The starting design was a 126-residue nanobody lying across the helices of a tetratricopeptide repeat protein from Paludisphaera soli.

Target sequence: MDRALPLLEKALARQKSRLGADHASTLNTMSNLAEAYQSAGKMDLALPLYEETLRLVRARMGPSHPDTLACMNNLAVSYQYAGRPEKAAPLLEETLERMRAELAEGHPDTLAGMNNLAAAYRQA

Starting nanobody: QVQLVESGGGLVQAGGSLRLSCAASGRTLSTYSVGWFRQAQGKEREFVATISASGGSTYYTNSVKGRFTISRDDATNTVYLQMNSLKPEDTAIYYCAATLFISTFGPPQAFLFPYWGQGTQVTVSS

This is the structural model for those sequences.
Amino acid sequence: MDRALPLLEKALARQKSRLGADHASTLNTMSNLAEAYQSAGKMDLALPLYEETLRLVRARMGPSHPDTLACMNNLAVSYQYAGRPEKAAPLLEETLERMRAELAEGHPDTLAGMNNLAAAYRQA
Amino acid sequence: QVQLVESGGGLVQAGGSLRLSCAASGRTLSTYSVGWFRQAQGKEREFVATISASGGSTYYTNSVKGRFTISRDDATNTVYLQMNSLKPEDTAIYYCAATLFISTFGPPQAFLFPYWGQGTQVTVSS
């Protein structure tokens, strides 16, 4: 039994009302709740929440900000768990493109990005 | 946004200990996951340890497991790295970094952390 879900749902509702949807605490709770839904196998709830979190962070911070890229990575992993690697790959491709623009090809982060994308391709 | 300042670095003999602190201002650290990274002269910045916003999840690079402990004290808005059994190979500038969105899969990537301290030097003499 996942007792965390009701607590996170209540916390999110209160944070949205008190702090706003794009406040750092609210966004953190959205991400935690999405992860909790995913762990409970409730992908029909997890995916929309990860998608909304990315939308809000992208709108506030821009498409290249590290927070935006981290949200893209988390959504891509969630798509892989949902058996939808074709939706994960474009997100991982964009993140890798950003890494290649800023980092050397042998940089540890670039190599990690390549491995993540390869995993999505193998699943497809 | 959140501003981070590291302290506690210095010169220590091999086998010794240091505790690094990462203090935040501007915003509380309680909503952030925090990582320690290090950069030795002439090397790329590498991951050392992370601690989740809840404090329940920690992760360490293999070369420091069993020797380093990351912890957080949200009441004082500070994250610590306790470094024991130090080796000359641990010599580096140590940076703390913070993010709202740490990945639970794949290795910790410095590129995905938006907020960084200025670093504190740790030098371990043989």

Residues are numbered sequentially along each chain, not by an antibody scheme. All structures and effects on binding are a prediction model's guesses, presumably sensible ones, and none was measured.

CDR3 made most of the interface. Its F101 sat among target L27, S31, T53, V57, D67 and C71, and its F111 among target L69, R98, M99, E102, L103 and D109. Binder residues 109 to 111 hydrogen-bonded to target D109, while the backbones of L100 and of T31 in CDR1 bonded to target N28. Binder F105, L112, P114 and framework E44 added further packing. Each step was compared with the baseline, meaning the best design up to then.

## Step 1: A110G

A110G in CDR3 sharply reduced predicted binding. The alanine's backbone had hydrogen-bonded to target D109, and the variant could not be placed reliably. Glycine can make the same bond, so the cost may have come from a more flexible loop.

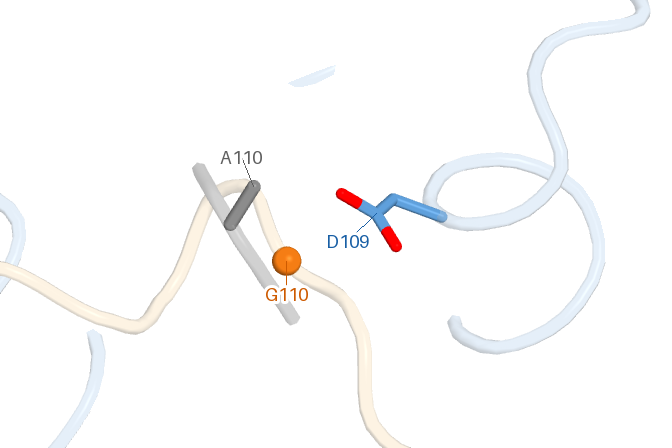
A110G beside target D109, with the old side chain gray, the new one orange and target residues blue. Here and below, any dashes link polar atoms that lie close in one sampled model; only those that persist from model to model count as bonds in the text.

## Step 2: F101I and Y115F

The calculation strongly disfavored F101I with Y115F, both in CDR3. No dependable pose emerged. Isoleucine may fill the site around target L27, V57 and C71 less well than a flat ring. Binder Y115 had no steady contact, which made F101I the likelier cause, though it was not tested alone.

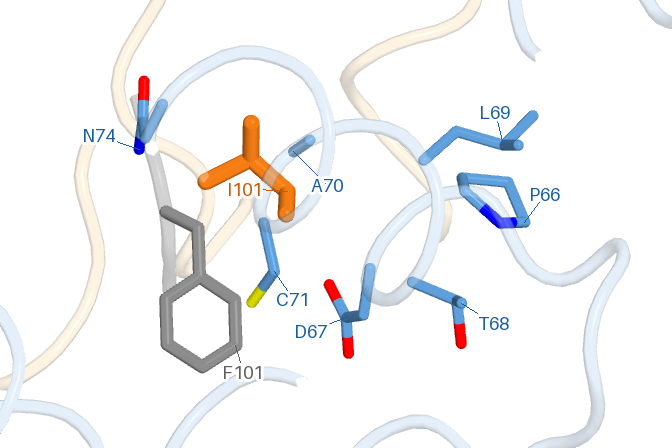
F101I laid onto the baseline pose, near target D67, A70 and C71.

## Step 3: Q109K

With Q109K, predicted affinity was much lower. The glutamine had bonded to the backbone of target D109 and rested against target A112, whereas the lysine variant found no convincing position. A positive charge near an aspartate was apparently no substitute for the fit of the neutral amide.

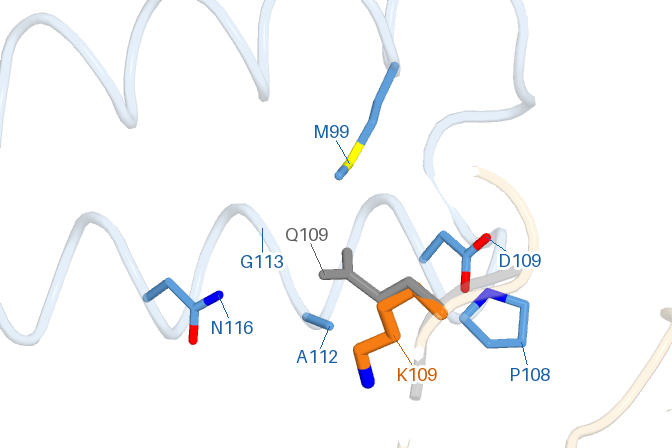
Q109K overlaid on the baseline pose, with target P108, D109 and A112.

## Step 4: F101Y and L112I

Computed binding went down with F101Y and L112I, and the pose became uncertain. Tyrosine added a hydroxyl in the partly nonpolar site of binder F101, and isoleucine moved the branch of a leucine that had lain against target L69 and A70. Either could have spoiled a close fit.

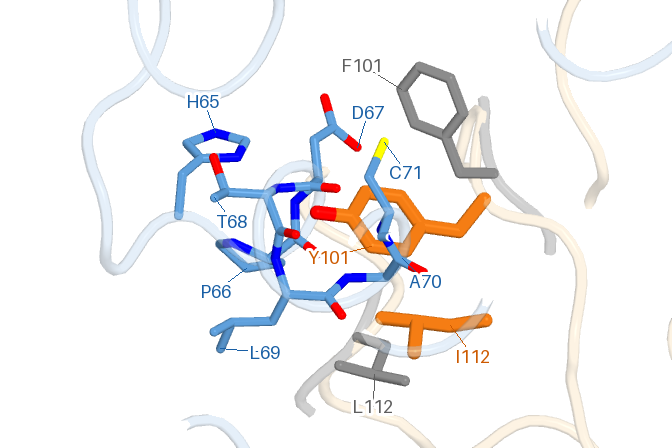
F101Y and L112I laid onto the baseline pose, along target H65 to C71.

## Step 5: S103P and F111Y

S103P with F111Y had a strongly negative predicted effect. Binder S103 had only grazed target N73 and N74, while F111 had been extensively packed. Proline might have bent CDR3 unfavorably, or the new hydroxyl might have been hard to accommodate. With no trustworthy pose, the contacts could not decide.

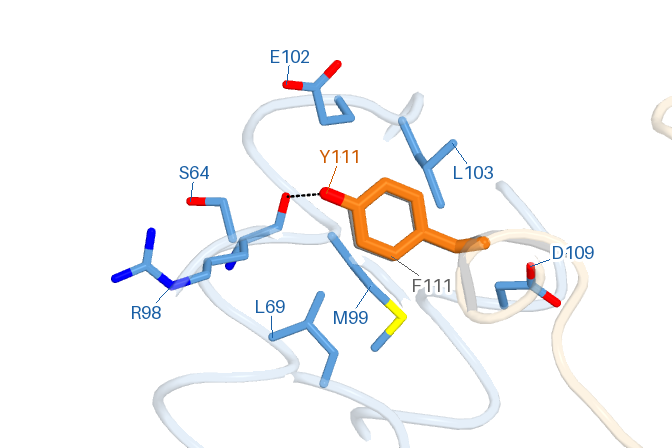
F111Y among target L69, R98, M99 and E102.

## Step 6: T31D, L100P and L112F

Together, T31D, L100P and L112F greatly reduced predicted binding, and the starting design remained the baseline. The variant had no reliable placement. Binder T31 and L100 had both held target N28 through their backbones, so a new charge and a rigid proline may have disturbed that anchor. The share of L112F was unknown.

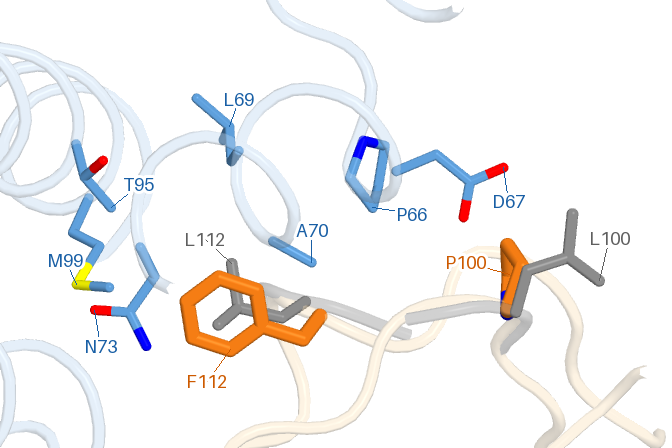
L112F and L100P overlaid on the baseline pose, with target D67, L69, A70 and N73.

## Step 7: I102P and F111Y

Predicted binding was greatly improved by I102P with F111Y, and both entered the baseline. Y111 kept the phenylalanine's packing and added hydrogen bonds to target E102 and the backbone of target R98, as suits a greasy site with a polar rim. Where I102 had hardly reached target N74, P102 made a backbone hydrogen bond to it, and binder T104 now packed against it too.

Proline may have set the loop in a useful shape, though neither swap was isolated. Since F111Y also appeared in step 5, the choice of proline position probably separated the two outcomes.

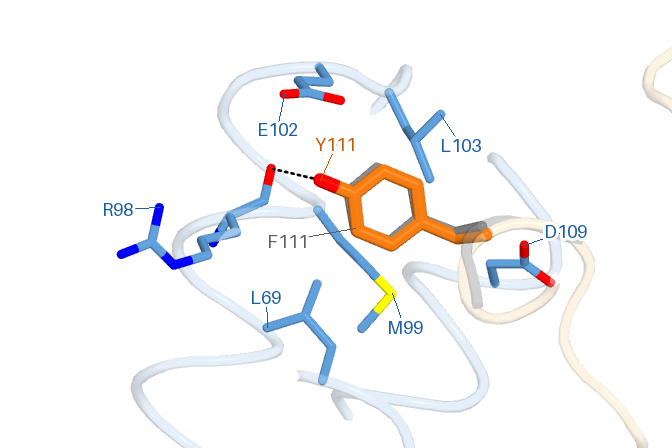
F111Y with target L69, R98, M99, E102, L103 and D109.

## Step 8: L112F

L112F left predicted binding essentially unchanged and was not kept. The ring retained the leucine's contacts with target L69 and A70 and reached N73, but binder Q109 lost its packing against target A112. Gain and loss may have cancelled.

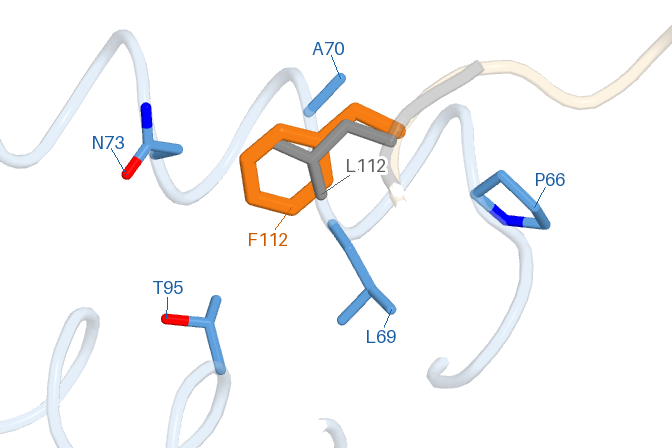
L112F beside target L69, A70 and N73.

## Step 9: L100I, T104Q and Y111L

Predicted affinity was far lower after L100I, T104Q and Y111L. L111 still touched target L69 and M99, but gave up the tyrosine's other packing and its bonds to target R98 and E102. I100 lost packing against target N28, Q104 traded one bond to target N74 for one to Y50, and binder E44 slipped off target P108. Losing the aromatic ring looked like the largest cost.

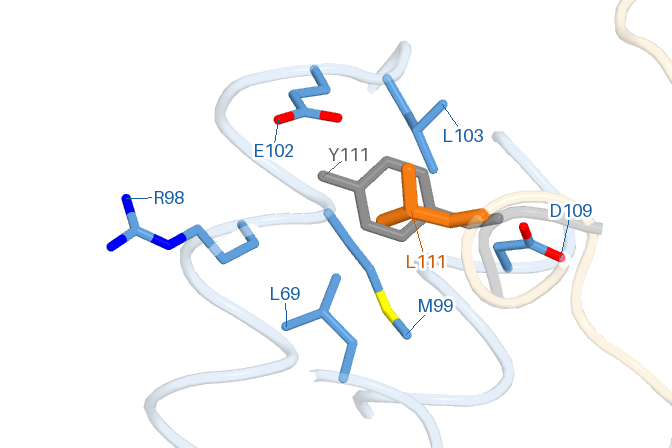
Y111L among target L69, R98, M99 and E102.

## Step 10: T31S and T104K

The calculation was about neutral on T31S with T104K, so the baseline stood. S31 kept the backbone bond to target N28 and packed against it. K104 formed a salt bridge with target E35 but lost the threonine's side-chain bond to target N74, plausibly an even exchange.

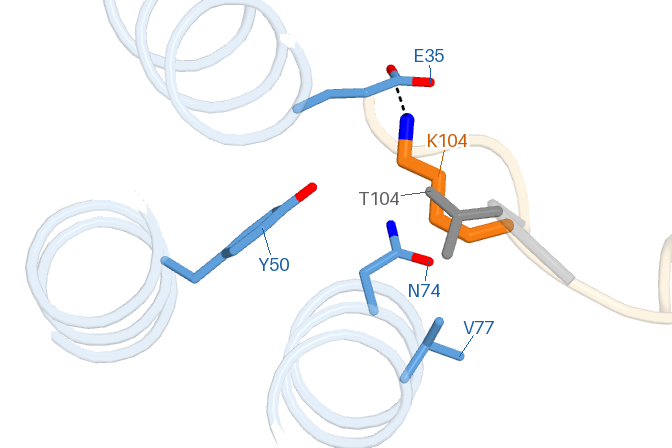
T104K near target E35, Y50 and N74.

## Step 11: L100F, L112K and Y115I

L100F, L112K and Y115I sent computed binding steeply down, leaving no credible pose. Lysine put a charge where leucine had covered nonpolar target L69 and A70, a likely penalty. A bulkier ring by target A24 and N28 may also have hurt, as may replacing binder Y115, which had brushed target D67.

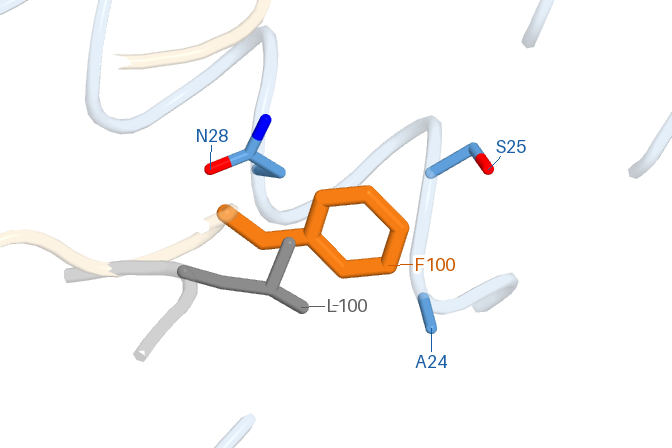
L100F beside target A24, S25 and N28.

## Step 12: A110G

Tried again on the current baseline, A110G improved predicted binding and was carried forward. Both residues made the same backbone bond to target D109, so contacts did not explain the gain. Perhaps a loop secured by P102 and Y111 could use the flexibility that had seemed costly in step 1.

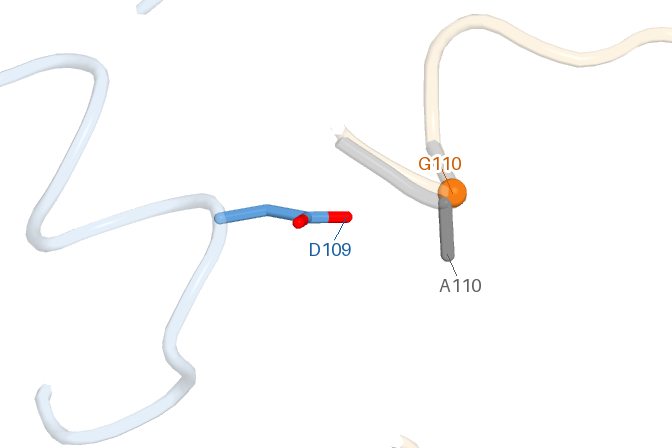
A110G next to target D109.

## Step 13: F105Y

Predicted affinity stayed about level with F105Y, which was not adopted. Either ring leaned on target V77, and the hydroxyl found no steady partner.

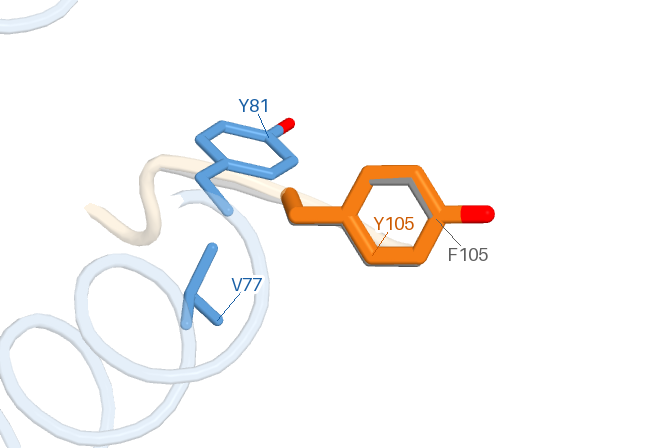
F105Y near target V77 and Y81.

## Step 14: S103D

S103D was heavily disfavored by the calculation. The serine had only skimmed target N74, and aspartate gained a hydrogen bond to target N73. However, binder T104 lost its packing against target N74, and Q109 its bond to the backbone of target D109. Fitting in the carboxylate seems to have disturbed the rest of the loop.

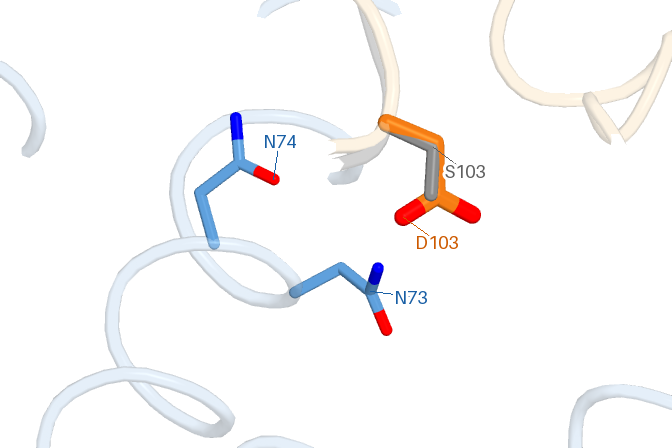
S103D beside target N73 and N74.

## Step 15: R27L, T31I and A53S

Computed binding went up with R27L and T31I in CDR1 plus A53S in CDR2, and all three joined the baseline. R27L removed a positive charge close to target R60, although the leucine made no steady contact. I31 kept the threonine's contacts with target S25 and N28 and extended to A24. S53 came lightly against target N28 and N32, where alanine had had no lasting contact. Less repulsion and more packing could both have helped.

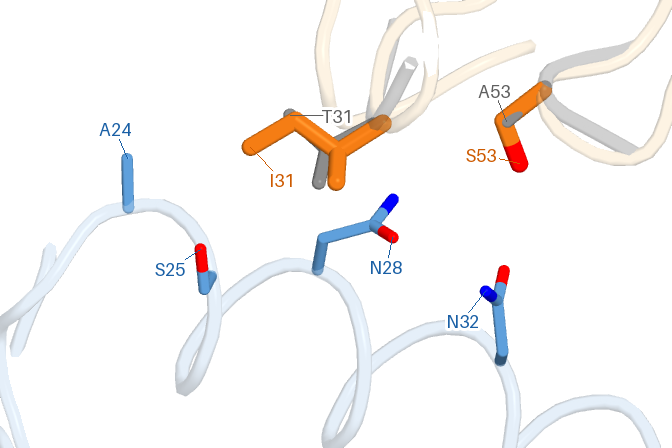
T31I and A53S with target A24, S25, N28 and N32.

## Step 16: L100I, P102V and L112I

The predicted effect of L100I, P102V and L112I was negative, and the nanobody took a different pose. Binder residue 100 moved from target A24 and N28 to C71 and N74, while residue 112 left target L69 and reached M99, D109 and A112. V102 lost the proline's bond to target N74. Releasing the proline's constraint may have reshaped CDR3, but so might the new β-branched side chains.

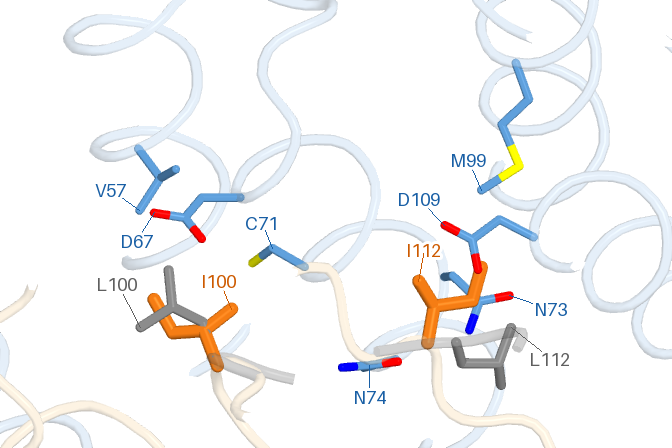
L112I and L100I near target C71, N73, N74 and M99, with the old binder laid onto the new pose.

## Step 17: S53K and T99L

S53K in CDR2 with T99L in CDR3 made predicted affinity much lower. K53 formed a salt bridge with target E35 and touched N74, while L99 lost the threonine's faint contact with target D67. The pose changed here too, and the new ion pair apparently could not make up for the rearrangement.

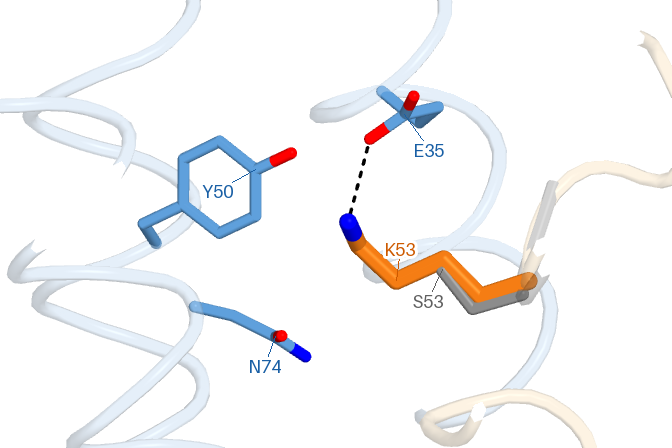
S53K near target E35, Y50 and N74, with the old binder laid onto the new pose.

## Step 18: T104I and Y111D

T104I with Y111D reduced predicted binding severely, and no reliable complex was found. Isoleucine lacks the hydroxyl with which T104 had bonded to target N74. Y111D removed the well-packed ring and put a negative charge at a site lined by target E102 and D109, probably the greater harm.

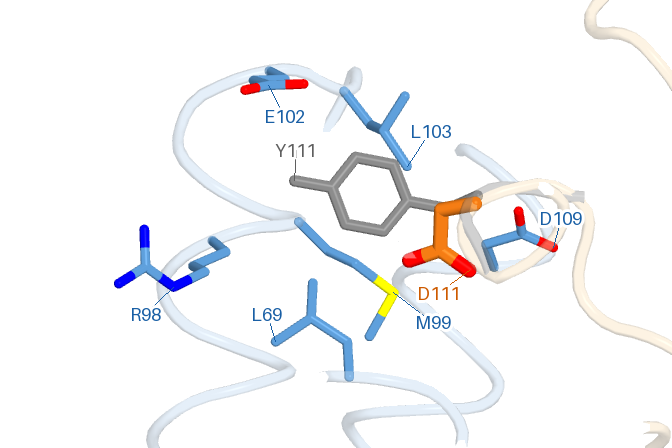
Y111D overlaid on the baseline pose, among target R98, M99, E102 and D109.

## The resulting design

The best design came from step 15 and carried R27L, T31I, A53S, I102P, A110G and F111Y. Its predicted binding was greatly improved over the start, and its interface was modelled with confidence.

Final nanobody: QVQLVESGGGLVQAGGSLRLSCAASGLTLSIYSVGWFRQAQGKEREFVATISSSGGSTYYTNSVKGRFTISRDDATNTVYLQMNSLKPEDTAIYYCAATLFPSTFGPPQGYLFPYWGQGTQVTVSS

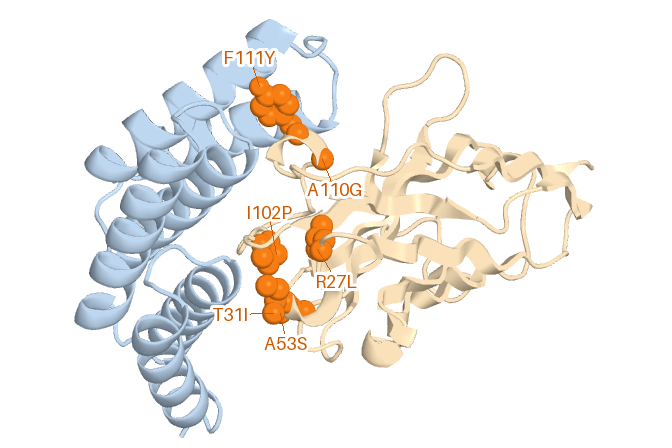
The whole final complex, with the target pale blue, the binder pale orange and side chains that differ from the start as orange spheres.

## What this target wants

The predictions favor a CDR3 with two aromatic anchors: phenylalanine at binder 101, against target L27, V57 and C71, and tyrosine at 111, packed by target L69 and M99 and bonded to R98 and E102. Between them, they favor P102, a small S103 and a polar residue at 104, which together present the loop to target N74. Much of this rests on combined swaps. Single swaps support glutamine at 109 and glycine at 110, both bonded to target D109, though glycine was favored only once P102 and Y111 were present.

Around this core, the calculation favors leucine at binder 100, near target A24 and N28, and the grouping of L27, I31 and S53, with no positive charge facing target R60. It accepts leucine or phenylalanine at binder 112, and phenylalanine or tyrosine at 105. Binder E44 and P114 also pack against the target but were never varied.

The predictions argue against lysine at binder 109 and aspartate at 103. Less directly, they disfavor proline at 103, a charge at 112, a nonaromatic residue at 111 and replacement of L100 or F101. Neither variant with a salt bridge to target E35 raised predicted affinity, which suggests that a new polar contact is worth little if it costs the existing fit.